Interviewer: The target is a type II toxin-antitoxin system PemK/MazF family toxin from Bacteroidota, possibly just one domain of it.

Target sequence: MLIRPVVILAETSLDITTCFITTQVQWQESTDALLTPNIINGLKKPSLIRTSKIATLSKSLVKGVLGRLTVTEIANLDTKLKLLLQIS

Starting antibody Fv, numbered sequentially along each chain: VH: QVQLVQSGGEVKKPGASVKVSCKASGYTQTIPGISWVRQAPGQGLEWMGWINEQVDYSKYAQKVQGRVSMTIDTHTSTANMELRSLRSDDTAVYYCAKFDTGSLTVNPEDYMDVWGQGTTVTVSS VL: DVVMTQSPLSLPVTLGQPASISCRSSQSLVDDDGDIRLSWFQQRPGQSPRRLIYKVSNRSSGVPDRFSGSGSGTDFTLKISRVEAEDVGVYYCMQGADQVYTFGGGTKVEIK

Backbone model:
Amino acid sequence: MLIRPVVILAETSLDITTCFITTQVQWQESTDALLTPNIINGLKKPSLIRTSKIATLSKSLVKGVLGRLTVTEIANLDTKLKLLLQIS
Amino acid sequence: QVQLVQSGGEVKKPGASVKVSCKASGYTQTIPGISWVRQAPGQGLEWMGWINEQVDYSKYAQKVQGRVSMTIDTHTSTANMELRSLRSDDTAVYYCAKFDTGSLTVNPEDYMDVWGQGTTVTVSS
Amino acid sequence: DVVMTQSPLSLPVTLGQPASISCRSSQSLVDDDGDIRLSWFQQRPGQSPRRLIYKVSNRSSGVPDRFSGSGSGTDFTLKISRVEAEDVGVYYCMQGADQVYTFGGGTKVEIK
Repeated sequence: MLIRPVVILAETSLDITTCFITTQVQWQESTDALLTPNIINGLKKPSLIRTSKIATLSKSLVKGVLGRLTVTEIANLDTKLKLLLQIS
Repeated sequence: QVQLVQSGGEVKKPGASVKVSCKASGYTQTIPGISWVRQAPGQGLEWMGWINEQVDYSKYAQKVQGRVSMTIDTHTSTANMELRSLRSDDTAVYYCAKFDTGSLTVNPEDYMDVWGQGTTVTVSS
Repeated sequence: DVVMTQSPLSLPVTLGQPASISCRSSQSLVDDDGDIRLSWFQQRPGQSPRRLIYKVSNRSSGVPDRFSGSGSGTDFTLKISRVEAEDVGVYYCMQGADQVYTFGGGTKVEIK
């Protein structure tokens, strides 16, 4: 089974709410948040946080941590989540 | 209404280069990406590459790798494809297109399928 | 590299009858975000292509509901429930997984 990176949006005691990260930038949607590889986020390829792909997963499925989002990346993600969810 | 309008047809000699431009109009956002597809006379569709300017990344078909460059100028909303070292088998109609895969009510432009009218490039000696 | 094989190459049809076009990929078309990146395009004579179906079964805007897509794994089908005169043209499947697009060889639909 494939291991793929996600962004953790929320956490409870047993679960995480996540967005998928995809390298398939040719299919970019307007609600995607752009990620450029850097030492902080730990990505190797240009990627997109696919905010339309929200999933709640068991914490037991987590295999590791690649890094974290910078302040700018978080701000852009917040903008894209607001767009997806149609909130101001 | 979103449209892609391409530059006019060209006749070139083998070894020359050609640059096909594709101007987007009617778009409310910066176009994130453009694909290029060609069709030789009487043949099927052949993908040449795509460019996503926002990610500063492009991918080219292996057959044309090393001979092709794709750019998007966001000031003029114009995509350009340059094909160098032309051969006779590069004779084709060249299309620019946006294949939108959005499933979406959030931004209607994400789900639009838009093609340019095609640019005929003829390579003959 | 992914190979896309279409059949038949030529499909003569009678107006008002169904038509079915097959497309097979040499490998799975599931993307790293779980989407199946299989599309269908129509090219009428003398025109630019247009997309009919994306992600296996979703009709593009303005595409009549007589067009439907289905499939799974590596086998995909485009169906036209009742062929009309304006459906004459060449139909292409296309895969878009893993950053590389590959078209099938095309199926020419014509009225007999």

Every structure here is a prediction, and every statement about binding is inferred from those models, not measured.

With H: and L: marking the heavy and light chains, and target residues left unprefixed, what do H:Gly33Ile and L:Tyr101Asn do?

Designer: The modelled interaction gets stronger. H:Gly33 in CDR-H1 has no steady contact, whereas isoleucine packs against Gln26 in a target loop. In CDR-L3, asparagine trades the tyrosine's packing on Gln26 and Trp27 for a hydrogen bond to Gln26. H:Trp50 also gains a bond to Gln26, while L:Gly96 loses one. Enclosing that glutamine with packing and polar partners probably helps, though neither change is isolated. This variant becomes the current lead.

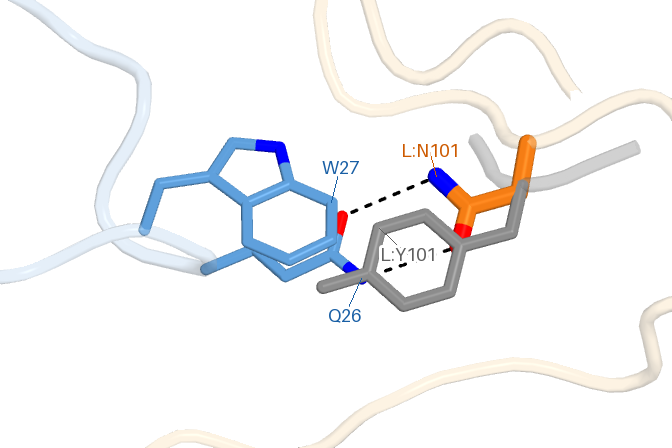
L:Tyr101Asn beside target Gln26 and Trp27, with the old side chain gray, the new one orange and target residues blue. The close-ups each come from a single predicted structure, whose polar contacts are dashed; the discussion ignores those that don't recur across predictions.

Interviewer: What about H:Gln29Ser, H:Val55Ala and H:Val106Trp?

Designer: Predicted affinity is higher, and all three carry forward. H:Trp106 in CDR-H3 reaches Gln86, where valine has no steady contact in the preceding design. Alanine in CDR-H2 keeps the packing on Val25 and Leu34 but gives up Pro46, and neither residue at H:29 steadily touches the target. The tryptophan's added surface is a plausible but unproven cause.

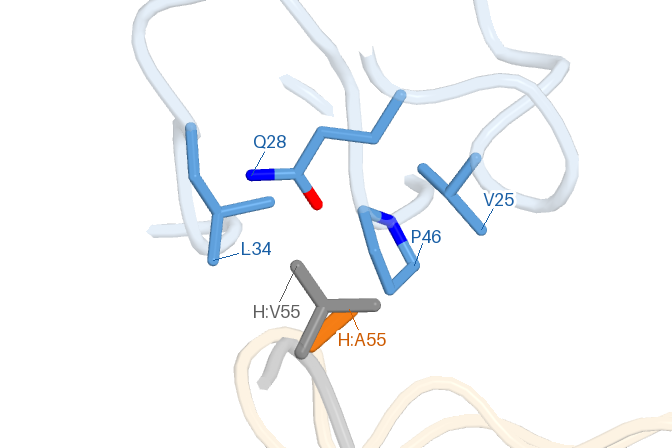
H:Val55Ala with target Val25, Gln28, Leu34 and Pro46.

Interviewer: And H:Ala55Gly with H:Tyr57Arg?

Designer: The modelled interaction gets much weaker, and no reliable pose emerges. In the current lead, these CDR-H2 residues cover a hydrophobic patch of Val25, Leu34 and Pro46. Glycine removes a methyl group and adds flexibility, while arginine replaces a ring with a charged chain. Either could suit that patch poorly.

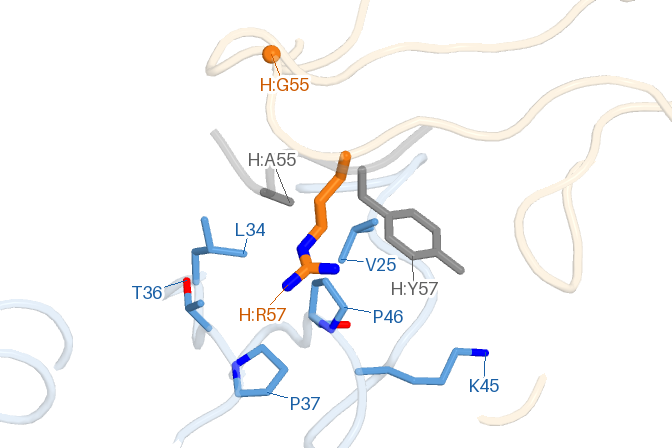
H:Tyr57Arg and H:Ala55Gly laid onto the earlier design's pose, near target Val25, Leu34, Lys45 and Pro46.

Interviewer: How do L:Arg37Val and L:Gly96Leu fare?

Designer: Predicted affinity is far lower. L:Arg37 in CDR-L1 packs on Trp27, and valine loses that contact, although it removes a positive charge near Arg50. L:Leu96 keeps the glycine's backbone bond to Trp27 and adds packing. Elsewhere, however, the H:Trp50 bond to Gln26 and the L:Asp31 contact with Gln24 disappear, so redistributing bulk around Trp27 may disturb the neighbouring fit.

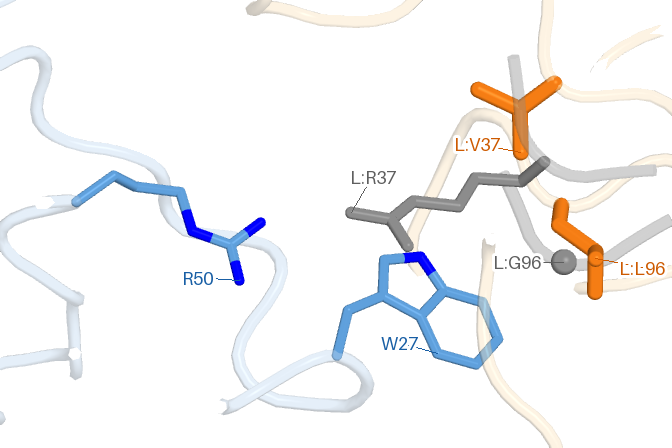
L:Gly96Leu and L:Arg37Val with target Trp27 and Arg50.

Interviewer: What happens with H:Thr101His and L:Asp32Glu?

Designer: The modelled interaction strengthens, making this the current lead. Histidine in CDR-H3 packs on Trp27, as threonine does. Glutamate in CDR-L1 retains the aspartate's hydrogen bonds to Arg4, Thr22 and Thr23, extends its packing to Thr23 and Gln24, and adds a bond to the Gln24 backbone. One extra methylene seems to let the acid reach further along this polar stretch, though the histidine may contribute too.

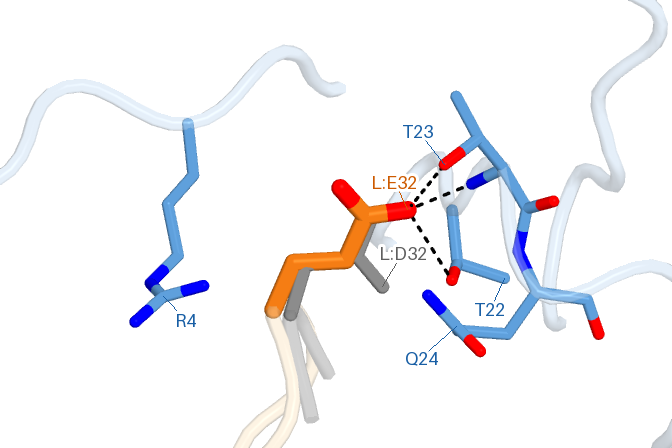
L:Asp32Glu among target Arg4, Thr22, Thr23 and Gln24.

Interviewer: Take H:Ala55Lys with L:Asp31Asn.

Designer: Predicted affinity is much lower. Lysine still packs on Leu34, and asparagine in CDR-L1 still packs on Gln24. The losses lie elsewhere, in hydrogen bonds from H:Trp50 to Gln26, H:Asn52 to the Val25 backbone and H:Asn107 to Ser30. A long, charged residue beside Leu34 may shift CDR-H2, but removing the light-chain charge could also matter.

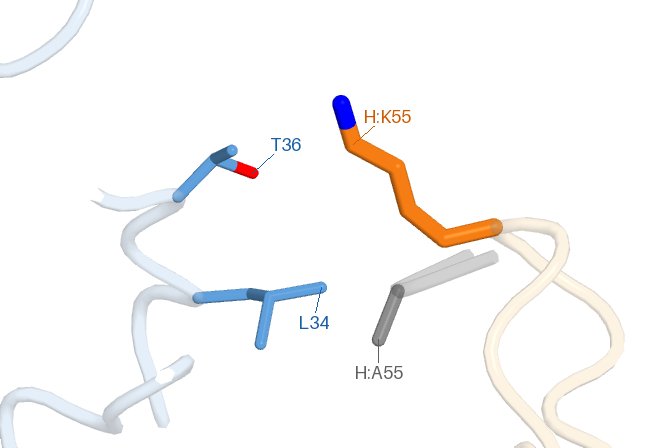
H:Ala55Lys near target Leu34 and Thr36, with the old binder laid onto the new pose.

Interviewer: What comes of H:Trp50Thr and H:Gln54Thr?

Designer: A far weaker modelled interaction. In CDR-H2, H:Trp50 packs on Val25 and Gln26 and hydrogen-bonds to the latter, while H:Gln54 bonds to Gln28 and packs on Leu34. The threonines only graze the target. They can form hydrogen bonds too, but are probably too short to do so here.

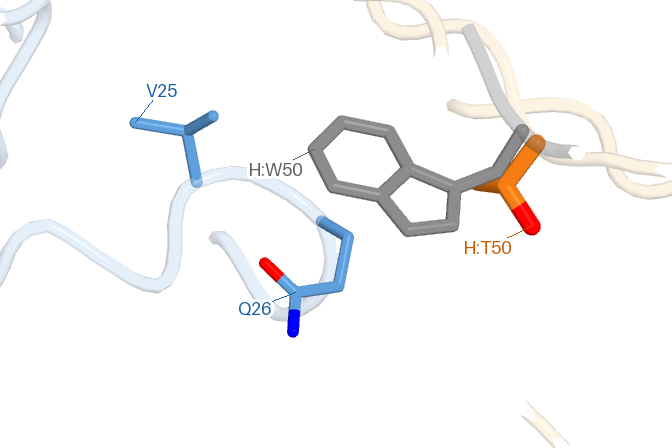
H:Trp50Thr beside target Val25 and Gln26.

Interviewer: And H:Leu104Thr with L:Asp35Tyr?

Designer: Predicted affinity is about the same, so the current lead stays. Threonine in CDR-H3 gives up the leucine's packing on Thr31 and the helix residue Leu84, and H:Trp106 loses Leu84 and Gln86. In CDR-L1, tyrosine replaces a salt bridge to Lys53 with packing against it. These contacts may be dispensable, or the changes may offset each other.

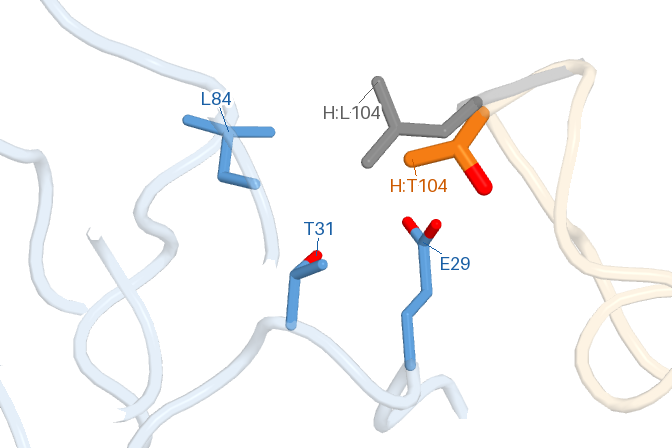
H:Leu104Thr with target Glu29, Thr31 and Leu84.

Interviewer: What about L:Glu32Leu and L:Asp98Val?

Designer: The modelled interaction weakens sharply, leaving no trustworthy pose. Leucine cannot supply the glutamate's side-chain hydrogen bonds along Thr22 to Gln24. L:Asp98 in CDR-L3 only brushes Gln24, so losing the glutamate is the likelier cause, although the pair cannot establish that.

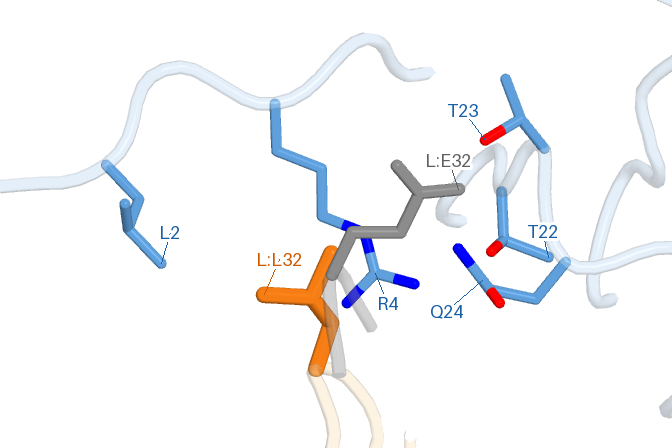
L:Glu32Leu with target Leu2, Arg4, Thr22, Thr23 and Gln24.

Interviewer: How do H:Ile33Leu and L:Gln99Arg turn out?

Designer: Predicted affinity is far lower. Leucine still packs on Gln26. Arginine in CDR-L3 also packs there, but forfeits the glutamine's hydrogen bonds with Thr23 and Gln24 and brings positive charge close to Lys45. H:Trp50 loses its Gln26 bond and H:Phe99 its Trp27 contact. Repulsion and crowding around Gln26 could both play a part.

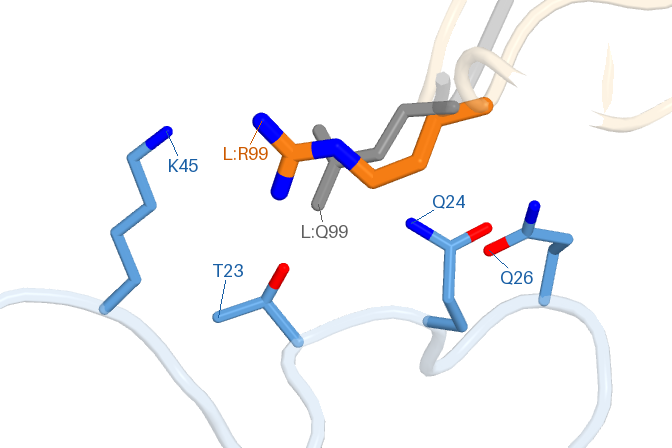
L:Gln99Arg near target Thr23, Gln24, Gln26 and Lys45.

Interviewer: And H:Tyr57Phe with L:Asp33Glu?

Designer: The modelled interaction gets weaker. Phenylalanine keeps the tyrosine's packing on Val25 and Pro46. Glutamate in CDR-L1 keeps the aspartate's salt bridge to Arg50 and adds one to Lys53, plus a hydrogen bond to Thr22. L:Gln99 loses its backbone bond to Gln24 and H:Trp106 slips off Leu84, but the contacts offer no clear explanation. Extra salt bridges do not guarantee a gain.

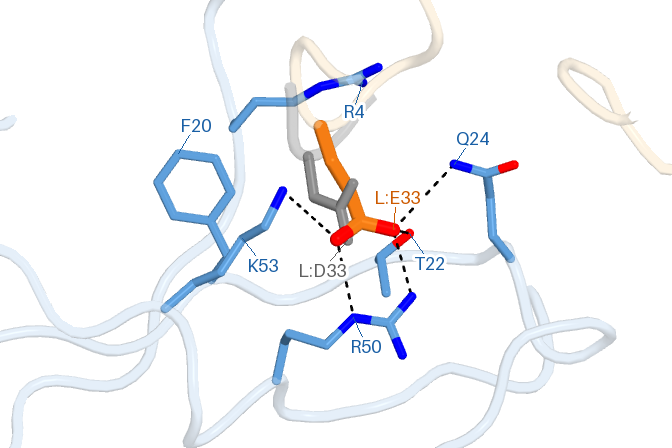
L:Asp33Glu with target Thr22, Arg50 and Lys53.

Interviewer: What follows from H:Phe99Tyr, H:Ser103Ala and L:Asp33Ile?

Designer: Much lower predicted affinity. In CDR-H3, tyrosine still packs on Trp27, but alanine loses the serine's hydrogen bonds with Glu29. L:Ile33 packs on Phe20, Thr22, Arg50 and Lys53, at the expense of the Arg50 salt bridge. Leaving charged target residues without these polar partners probably costs more than the added packing returns.

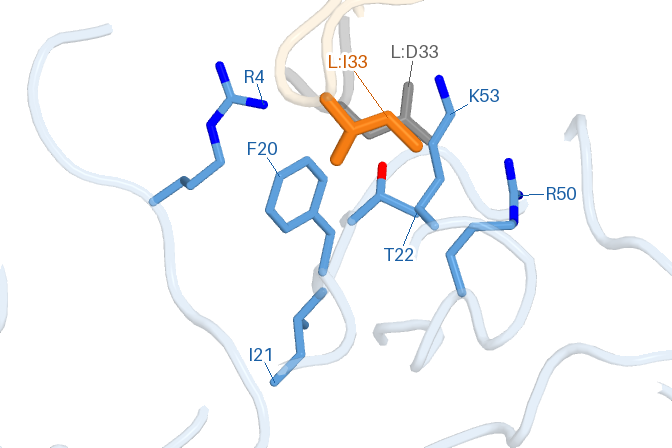
L:Asp33Ile with target Phe20, Thr22, Arg50 and Lys53.

Interviewer: Consider H:Ile33Gln, H:Ser35Leu and L:Asp98Asn.

Designer: The modelled interaction is weaker. Glutamine only skims Gln26, where isoleucine packs, and H:Ala55 loses Leu34. Both before and after the changes, H:35 in CDR-H1 makes scant contact with Gln26, as does L:98 with Gln24. The lost packing is the most visible explanation, though leucine might also disturb the antibody's own structure.

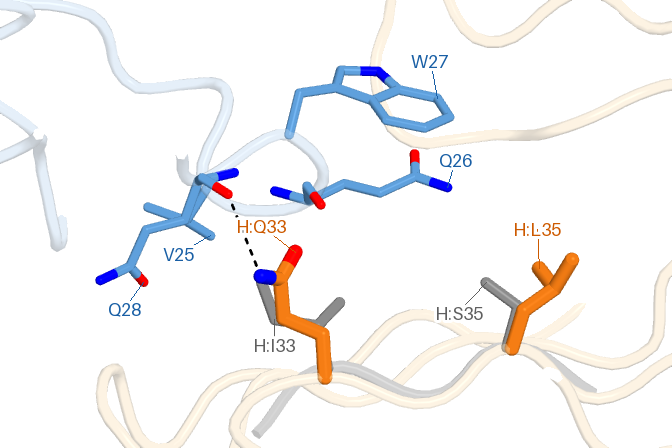
H:Ile33Gln and H:Ser35Leu beside target Val25, Gln26, Trp27 and Gln28.

Interviewer: What do L:Asp31Gly and L:Ala97Phe do?

Designer: Predicted affinity is lower. Glycine abandons the aspartate's packing on Gln24, and phenylalanine in CDR-L3, despite its size, only grazes that residue, just as alanine does. L:Asp35 gains a salt bridge to Arg50, while CDR-H3 loses packing on Leu84 and Ser30. Glycine may also loosen the loop carrying L:Glu32.

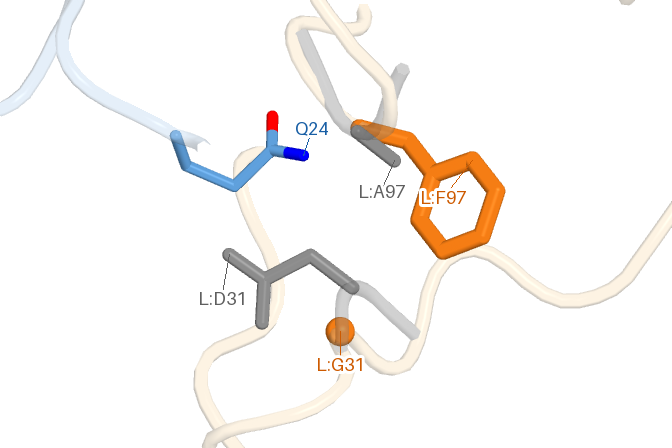
L:Asp31Gly and L:Ala97Phe near target Gln24.

Interviewer: And H:Gly102Gln with L:Gln99Tyr?

Designer: The modelled interaction is essentially unchanged, and neither change is kept. Glutamine in CDR-H3 packs on Glu29 and bonds to Ser30, where glycine hardly makes contact, but H:Asn107 loses its Ser30 bond and H:Asp110 its Glu29 packing. L:Tyr99 keeps the bond to the Thr23 backbone and adds packing and a further bond to Thr23, while dropping the one to Gln24. Gains and losses appear to cancel.

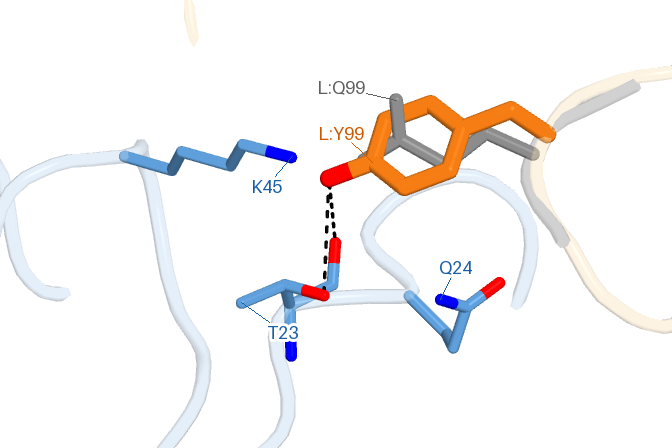
L:Gln99Tyr with target Thr23, Gln24 and Lys45.

Interviewer: What about H:Ile33Ala, H:Leu104Met and L:Gly96Thr?

Designer: Predicted affinity is lower. Alanine still touches Gln26, with less surface to offer, and methionine keeps Leu84 but loses Thr31. L:Thr96 packs on Trp27 but lacks the glycine's backbone bond, and L:Met94 loses its Trp27 contact. As with leucine at L:96, a side chain may intrude here, though neither variant tests that alone.

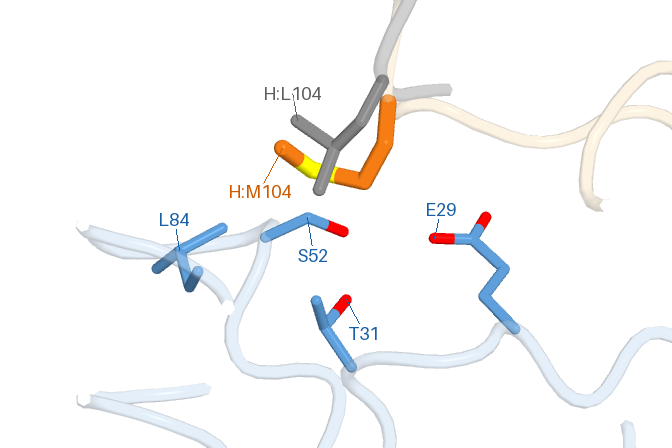
H:Leu104Met with target Glu29, Thr31, Ser52 and Leu84.

Interviewer: Which design comes out best overall?

Designer: The one combining H:Gln29Ser, H:Gly33Ile, H:Val55Ala, H:Thr101His, H:Val106Trp, L:Asp32Glu and L:Tyr101Asn. Its predicted affinity is far higher than that of the starting antibody, and its interface is modelled with confidence.

Its sequence is: VH: QVQLVQSGGEVKKPGASVKVSCKASGYTSTIPIISWVRQAPGQGLEWMGWINEQADYSKYAQKVQGRVSMTIDTHTSTANMELRSLRSDDTAVYYCAKFDHGSLTWNPEDYMDVWGQGTTVTVSS VL: DVVMTQSPLSLPVTLGQPASISCRSSQSLVDEDGDIRLSWFQQRPGQSPRRLIYKVSNRSSGVPDRFSGSGSGTDFTLKISRVEAEDVGVYYCMQGADQVNTFGGGTKVEIK

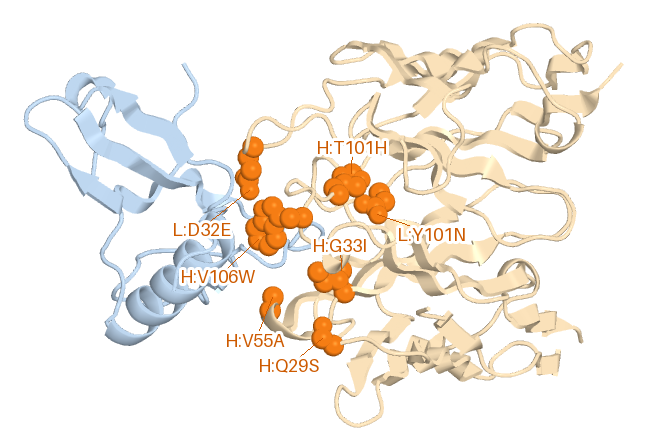
The whole final complex, with the target pale blue, the binder pale orange and side chains that differ from the start as orange spheres.

Interviewer: So what does this target want from a binder?

Designer: The predictions favor a close fit along Thr22 to Ser30, with the caution that changes always come in groups. Gln26 is best served by packing from H:Ile33 and hydrogen bonds from H:Trp50 and L:Asn101. Trp27 takes rings at H:99 and H:101, the long L:Arg37, and a backbone bond from L:Gly96. The hydrophobic patch of Val25, Leu34 and Pro46 suits alanine at H:55 and tyrosine at H:57.

Polar sites favor partners of suitable length: glutamate at L:32 for Thr22 to Gln24, aspartate at L:33 for Arg50, H:Asn52 and H:Gln54 for Gln28, and H:Ser103 for Glu29. L:99 accepts glutamine or tyrosine as an uncharged hydrogen-bonding partner for Thr23. H:Trp106 adds reach toward Leu83, Leu84 and Gln86, although contact with Leu84 appears more negotiable.

The models argue against positive charge at H:55, H:57 or L:99, hydrophobic replacements for the acids at L:32 and L:33, shortening H:50 and H:54, and adding a side chain at L:96.